The surface this nanobody covers is made of helices and a loop: aliphatic and aromatic side chains lie on the helices, flanked by arginines, and the loop is rich in acidic residues. It belongs to an antitoxin VbhA domain-containing protein from Rhizobium sp. NFR07.

Here is the target: MTQERRRAVFETILKKTEERGDKFEDDPGFRASVEEWITGTIEISDLWERYRALCRMRQSAKAVIRSKLK

And here is the starting nanobody: EVQLLESGGGLVQPGGSLRLSCAASGRTSSIDVMAWFRQAPGKERELVSEIYSGGSTNYADSVKGRFTISRDNSKNTLYLQMNSLKPEDTAVYYCNAFRFGRRRSGEYWGQGTLVTVSS

Backbone model:
Amino acid sequence: MTQERRRAVFETILKKTEERGDKFEDDPGFRASVEEWITGTIEISDLWERYRALCRMRQSAKAVIRSKLK
Amino acid sequence: EVQLLESGGGLVQPGGSLRLSCAASGRTSSIDVMAWFRQAPGKERELVSEIYSGGSTNYADSVKGRFTISRDNSKNTLYLQMNSLKPEDTAVYYCNAFRFGRRRSGEYWGQGTLVTVSS
Repeated sequence: MTQERRRAVFETILKKTEERGDKFEDDPGFRASVEEWITGTIEISDLWERYRALCRMRQSAKAVIRSKLK
Repeated sequence: EVQLLESGGGLVQPGGSLRLSCAASGRTSSIDVMAWFRQAPGKERELVSEIYSGGSTNYADSVKGRFTISRDNSKNTLYLQMNSLKPEDTAVYYCNAFRFGRRRSGEYWGQGTLVTVSS
């Protein structure tokens, strides 16, 4: 995909997230990864895996906190 | 909550074709990305193809020109048309769906469907 197409995919996802009353990701590291993808430094599958990893890390941290608060 | 169910796997000769289906049910209207992954015996799971809610698609280099991803929104079904199949395409194929959101994100996987390409 061209840089123009990559930005359009990202903007579509942003728009749809806001339309459903949510907010897109504002983590600075992930936002930097979005720009790496747009410029061609990484591929789209790398970008989505980074976001999936971020989400999985948040879920794991919640589980650890719950187990310590017994 | 989203459930994914793959079908269409089987045994096929080299050069043959198969079409995989992934039926999605539940809260499917907010899915942002759907994808096919595959895992061959003794190998790591790899991305095969993906489709975004805006209609843009992406393919692994190893399948470009041979595989086509598509989605029928009226049936909530994801397809993978596989042509010119090779023995190296033998794998369990998984359907995957993802929804972005700081308040509510979700990642969903199917159980997989086996594709065997052998003479």

Structures and binding effects alike are computed, not measured, and may be mistaken. Each candidate mutates the best binder so far, the reference, and is compared with it. Numbering is sequential along each chain, not by an antibody scheme.

## Candidate 1: E50L

We begin in the binder's CDR2, where Glu50 rests against target Ile44. With leucine, predicted affinity is essentially unchanged, and we keep the reference. Leucine touches the same isoleucine, suggesting that this contact needs no charge.

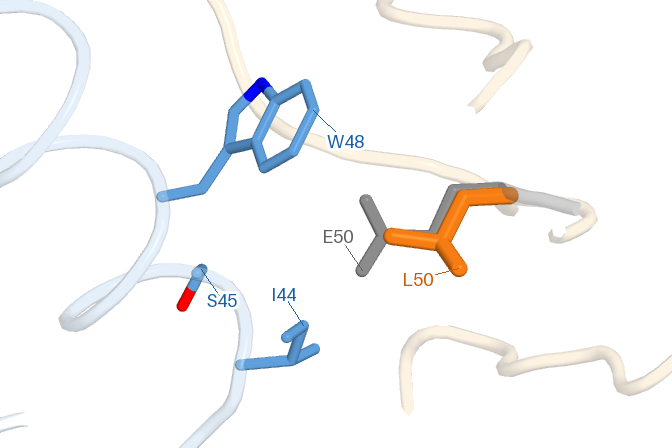
E50L, with the old side chain gray, the new one orange, and target Ile44, Ser45 and Trp48 blue. In every panel, a dashed line is a polar contact in that particular model; only those that persist from model to model count as bonds in the text.

## Candidate 2: G54R

Binder Gly54, also in CDR2, grazes target Thr12. Arginine here ranks lower, and the complex cannot be modelled reliably. Perhaps a long, positive side chain sits poorly near target Lys15 and Lys16.

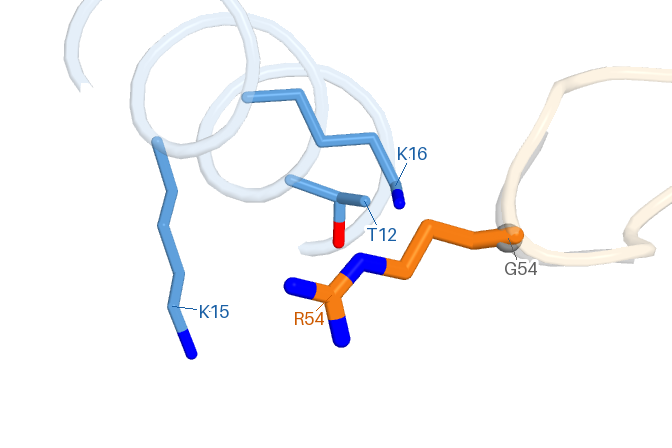
G54R beside target Thr12, Lys15 and Lys16.

## Candidate 3: D32N+Y52P+N58E

In CDR1, Asp32 touches target Ile13 and forms a salt bridge with target Arg20. In CDR2, Tyr52 lies against target Met1 and Val9, while binder Asn58 has no lasting contact. Predicted affinity is lower. No dependable pose emerges; losing either the bridge or the ring could be responsible.

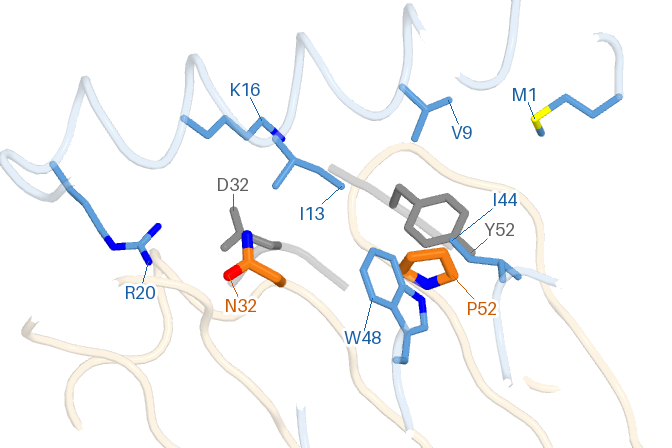
Y52P and D32N with target Met1, Val9, Ile13 and Arg20.

## Candidate 4: Y52R

Now binder Tyr52, which covers target Met1 and Val9, changes alone. The candidate ranks lower. Its placement is uncertain, but a charged group seems a poor substitute for a ring on this nonpolar patch.

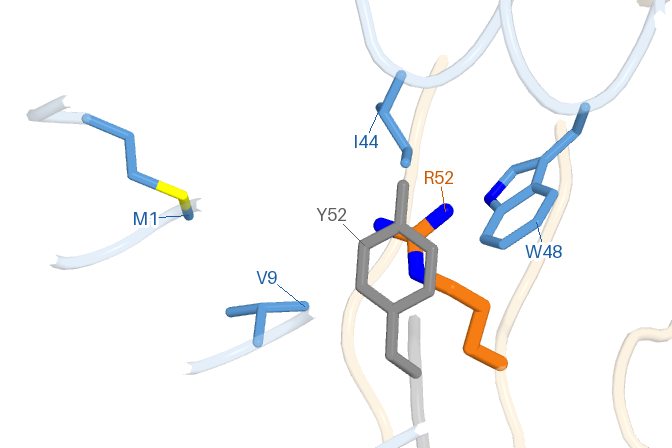
Y52R with target Met1, Val9, Ile44 and Trp48.

## Candidate 5: I31F

Ile31, in CDR1, makes no consistent contact with the target. With phenylalanine, predicted affinity is higher, and I31F enters the reference. The ring finds no steady partner either, and binder Ser30 and Ser53 lose contacts, so the interface does not explain the gain.

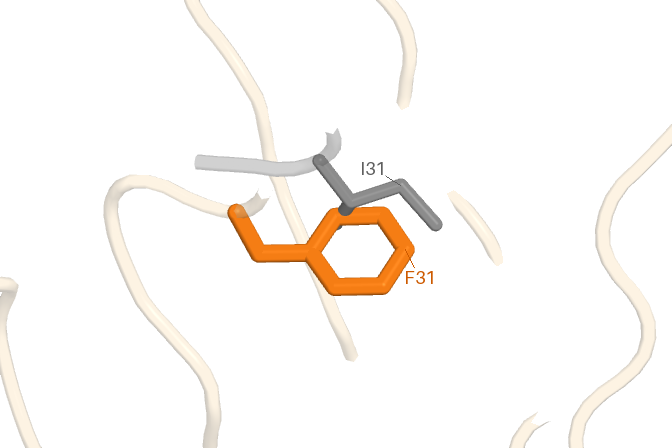
I31F, with no target residue near enough to draw.

## Candidate 6: D32L

Binder Asp32, against target Ile13 and paired with target Arg20, becomes leucine. This ranks far lower, with no trustworthy pose. Leucine is similar in shape but uncharged, which points to the lost salt bridge.

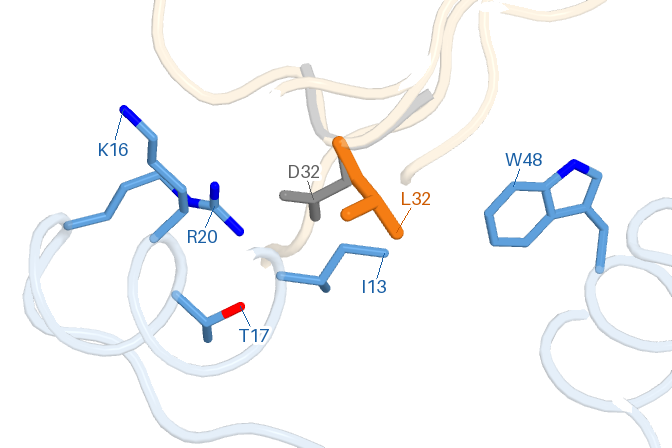
D32L near target Ile13, Lys16 and Arg20.

## Candidate 7: D32N+V33T+G106E

Binder Asp32 pairs with target Arg20, binder Val33 leans on target Trp48, and CDR3's Gly106 has no regular partner. Mutating all three leaves predicted affinity far lower. No clear pose results, though neutralizing the aspartate and making the valine site polar may both cost something.

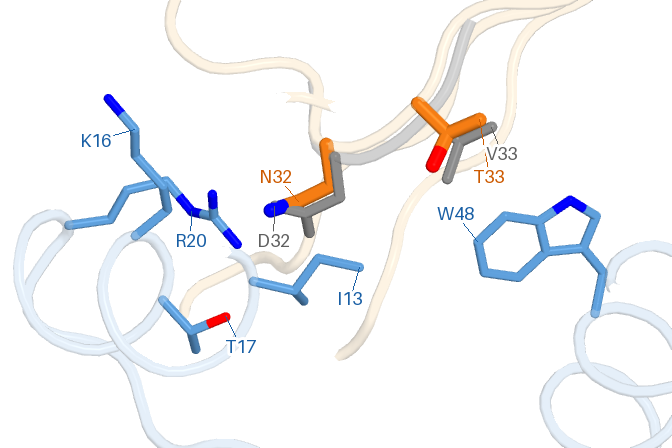
D32N and V33T with target Ile13, Arg20 and Trp48.

## Candidate 8: R102S+R103H+E107W

In CDR3, Arg102 forms salt bridges with target Glu25 and Asp26. Binder Arg103 holds target Asp22, and binder Glu107 pairs with target Arg52. The candidate ranks lower. Serine keeps the backbone hydrogen bonds to the target loop, histidine hardly reaches it, and tryptophan lies across target Trp48, Glu49 and Arg52. The added packing apparently cannot repay the lost charge pairs.

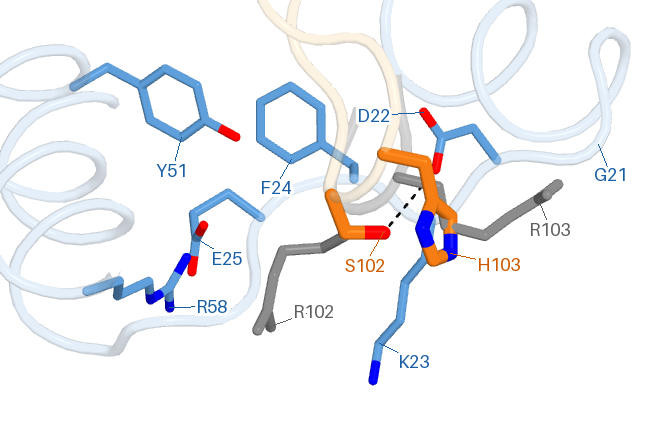
R102S and R103H along target Asp22, Lys23 and Glu25.

## Candidate 9: Y52K+F98Y+F100W

In this reference, binder Tyr52 touches target Met1, Val9, Trp37 and Ile44. CDR3's Phe98 and Phe100 both meet target Trp48 and Tyr51, with Phe100 also reaching target Ile13, Phe24 and Phe30. Predicted affinity is far lower, and the pose is unresolved. The new charge or the larger rings may be at fault; we cannot separate them.

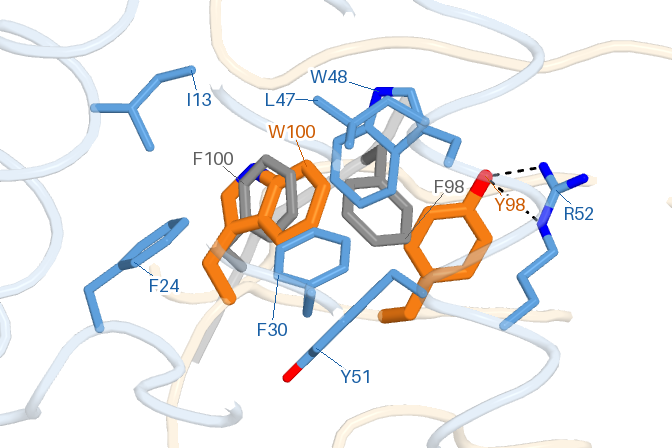
F100W and F98Y among target Phe24, Phe30, Trp48 and Tyr51.

## Candidate 10: V33D

Binder Val33 sits against target Trp48. Aspartate in its place ranks lower. It still touches the tryptophan and even adds a hydrogen bond, but partly burying a charge probably costs more than that bond returns.

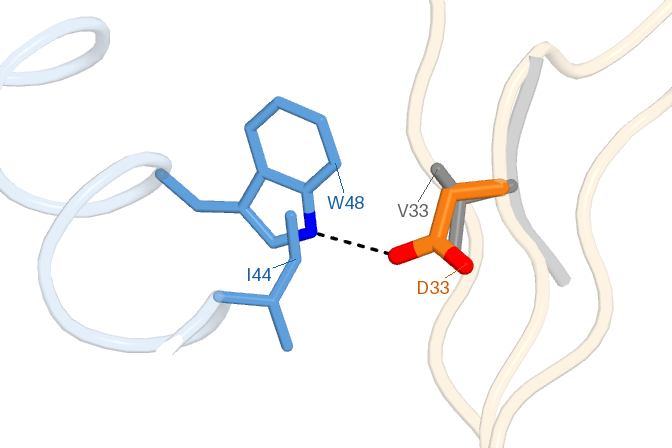
V33D beside target Ile44 and Trp48.

## Candidate 11: V33M+S56D+E107G

Binder Val33 contacts target Trp48, CDR2's Ser56 skims target Met1 and Val9, and binder Glu107 bridges to target Arg52. Predicted affinity is far higher, and all three mutations join the reference.

Methionine now lies against target Ile44, while aspartate forms a salt bridge with target Arg5 and touches target Val9. Glycine gives up the old bridge. Better nonpolar packing and the new charge pair plausibly outweigh that loss, but this result credits no single mutation.

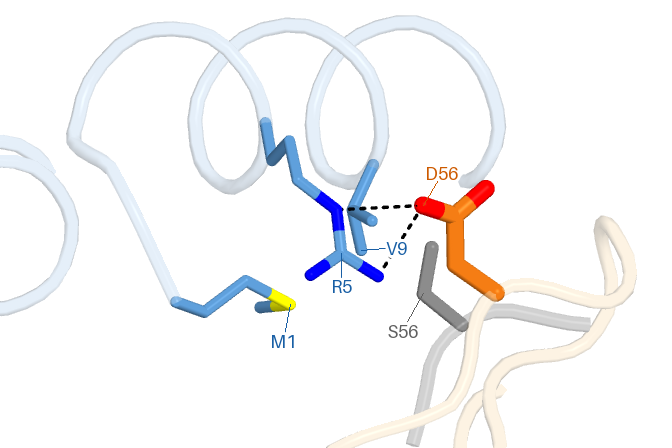
S56D with target Met1, Arg5 and Val9.

## Candidate 12: D32V+S53T+G101Y

Binder Asp32 bridges to target Arg20, binder Ser53 touches target Lys16, and the backbone of CDR3's Gly101 hydrogen-bonds to target Tyr51. The combination ranks far lower and cannot be placed with confidence. Removing the aspartate is again suspect, and tyrosine may crowd the glycine site.

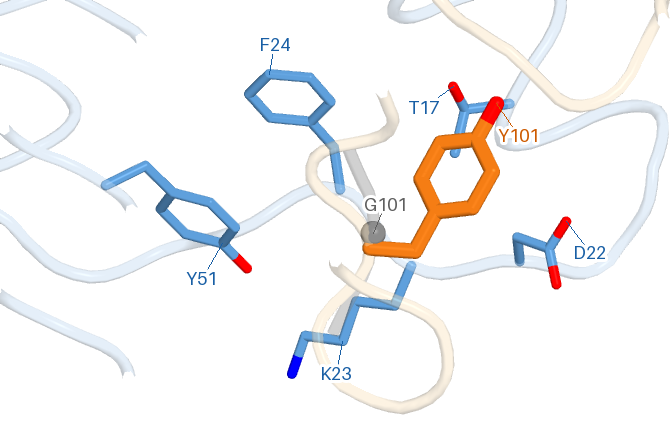
G101Y near target Asp22, Phe24 and Tyr51.

## Candidate 13: F98W+G101W+R102T

Binder Phe98 now contacts target Ile44 and Trp48, binder Gly101 bonds to target Tyr51, and binder Arg102 grips the acidic loop. Here predicted affinity is far lower. The pose shifts: binder Trp101 occupies the target's aromatic cluster, threonine lacks the salt bridges, and CDR1 and CDR2 lose some packing. Extensive new contacts seem not to compensate for the disturbance.

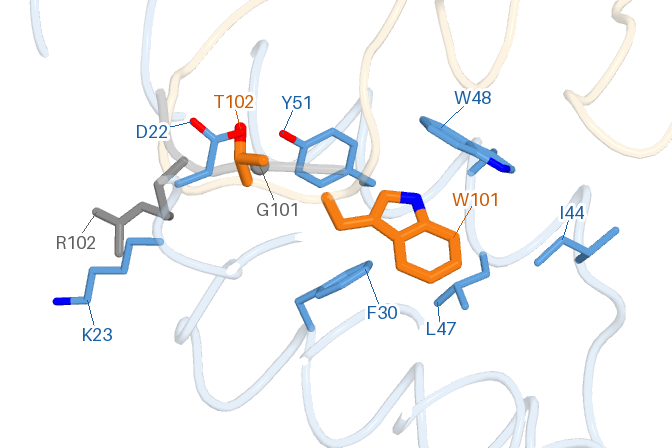
R102T and G101W with target Asp22, Phe30, Trp48 and Tyr51.

## Candidate 14: R102P

Binder Arg102 pairs with target Glu25 and Asp26, and its backbone bonds to target Asp22 and Lys23. Proline ranks far lower. It only brushes the loop, probably because it offers neither a positive charge nor a backbone NH, and it constrains the chain.

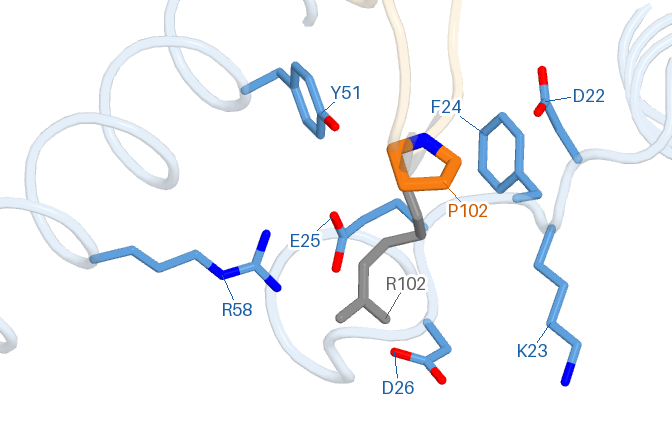
R102P beside target Asp22, Lys23, Glu25 and Asp26.

## Candidate 15: T28I

Thr28, in CDR1, has no persistent target contact. Isoleucine ranks higher and is carried into the reference. It has no steady contact either, although the backbone of binder Ser30 gains a hydrogen bond to target Arg20. An indirect effect on CDR1's shape is possible.

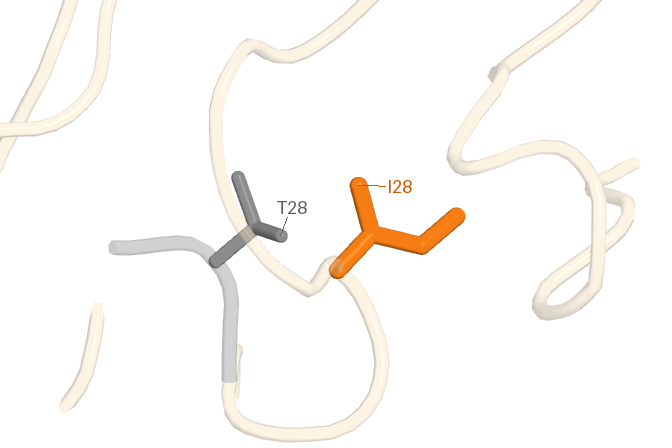
T28I, with no target residue within drawing distance.

## Candidate 16: F98W

Binder Phe98, resting on target Ile44 and Trp48, changes by itself. With tryptophan, predicted affinity is lower. The new ring meets target Trp48, Tyr51 and Arg52, while binder Ser30, Tyr52 and Phe100 lose contacts. Its bulk may unsettle the surrounding fit.

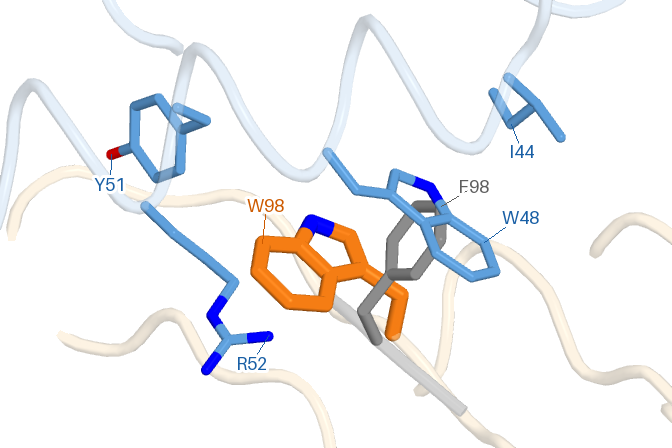
F98W with target Ile44, Trp48, Tyr51 and Arg52.

## Candidate 17: Y52I+S53L+R103G

Binder Tyr52 covers the patch around target Val9, binder Ser53 meets target Lys16, and binder Arg103 hydrogen-bonds to target Gly21 and Asp22. This candidate ranks far lower. Without a reliable pose, we can only suspect that CDR2 and CDR3 lose support together.

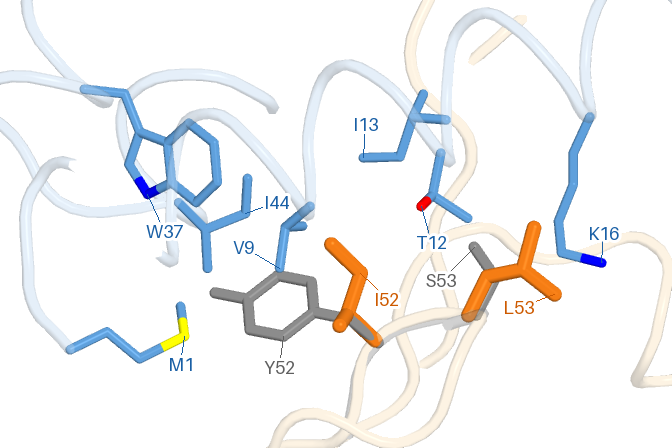
Y52I and S53L near target Met1, Val9, Lys16 and Trp37.

## Candidate 18: D32N+D56S+G106S

Binder Asp32 and Asp56 pair with target Arg20 and Arg5, respectively, and binder Gly106 grazes target Trp48. Predicted affinity comes out lower. Asparagine still touches target Ile13, and both serines make only glancing contact. The two salt bridges are gone, which is the likeliest cause.

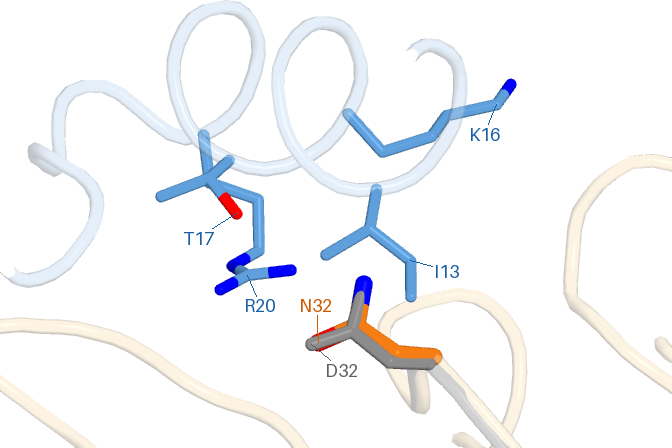
D32N with target Ile13, Lys16, Thr17 and Arg20.

## What the predictions favor

The best design is candidate 15, carrying T28I+I31F+V33M+S56D+E107G, and its predicted affinity is far higher than the starting nanobody's.

Here is its sequence: EVQLLESGGGLVQPGGSLRLSCAASGRISSFDMMAWFRQAPGKERELVSEIYSGGDTNYADSVKGRFTISRDNSKNTLYLQMNSLKPEDTAVYYCNAFRFGRRRSGGYWGQGTLVTVSS

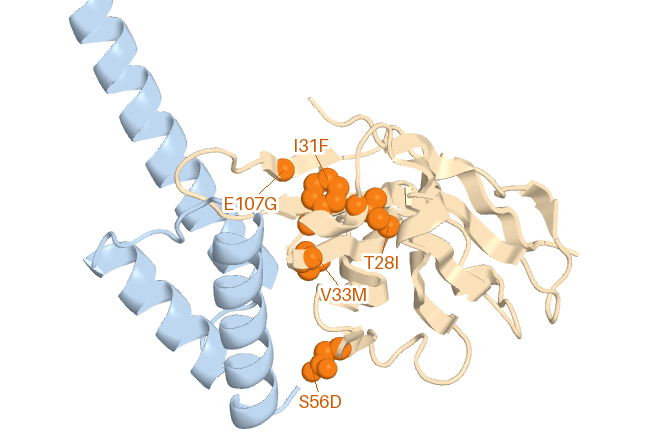
The final complex, with the target pale blue, the binder pale orange and the mutated side chains as orange spheres.

So what does this target want? On its helices, the predictions favor fitted nonpolar side chains: binder Phe98 and Phe100 around target Trp48, and binder Tyr52 and Met33 by target Ile44. At the edges, they favor binder Asp32 facing target Arg20 and binder Asp56 facing target Arg5. Along the acidic loop, they favor binder Arg102 and Arg103, with a small Gly101 beside them and a backbone free to hydrogen-bond. Among these, single mutations support only positions 32, 52, 98 and 102, along with avoiding aspartate at 33; the rest is inferred from contacts and combinations.

Hydrophobic residues at binder positions 28 and 31 are also favored, for unclear reasons. The predictions argue against removing the charge at 32, adding a positive one at 52, putting arginine at 54, enlarging 98 to tryptophan, and placing proline at 102.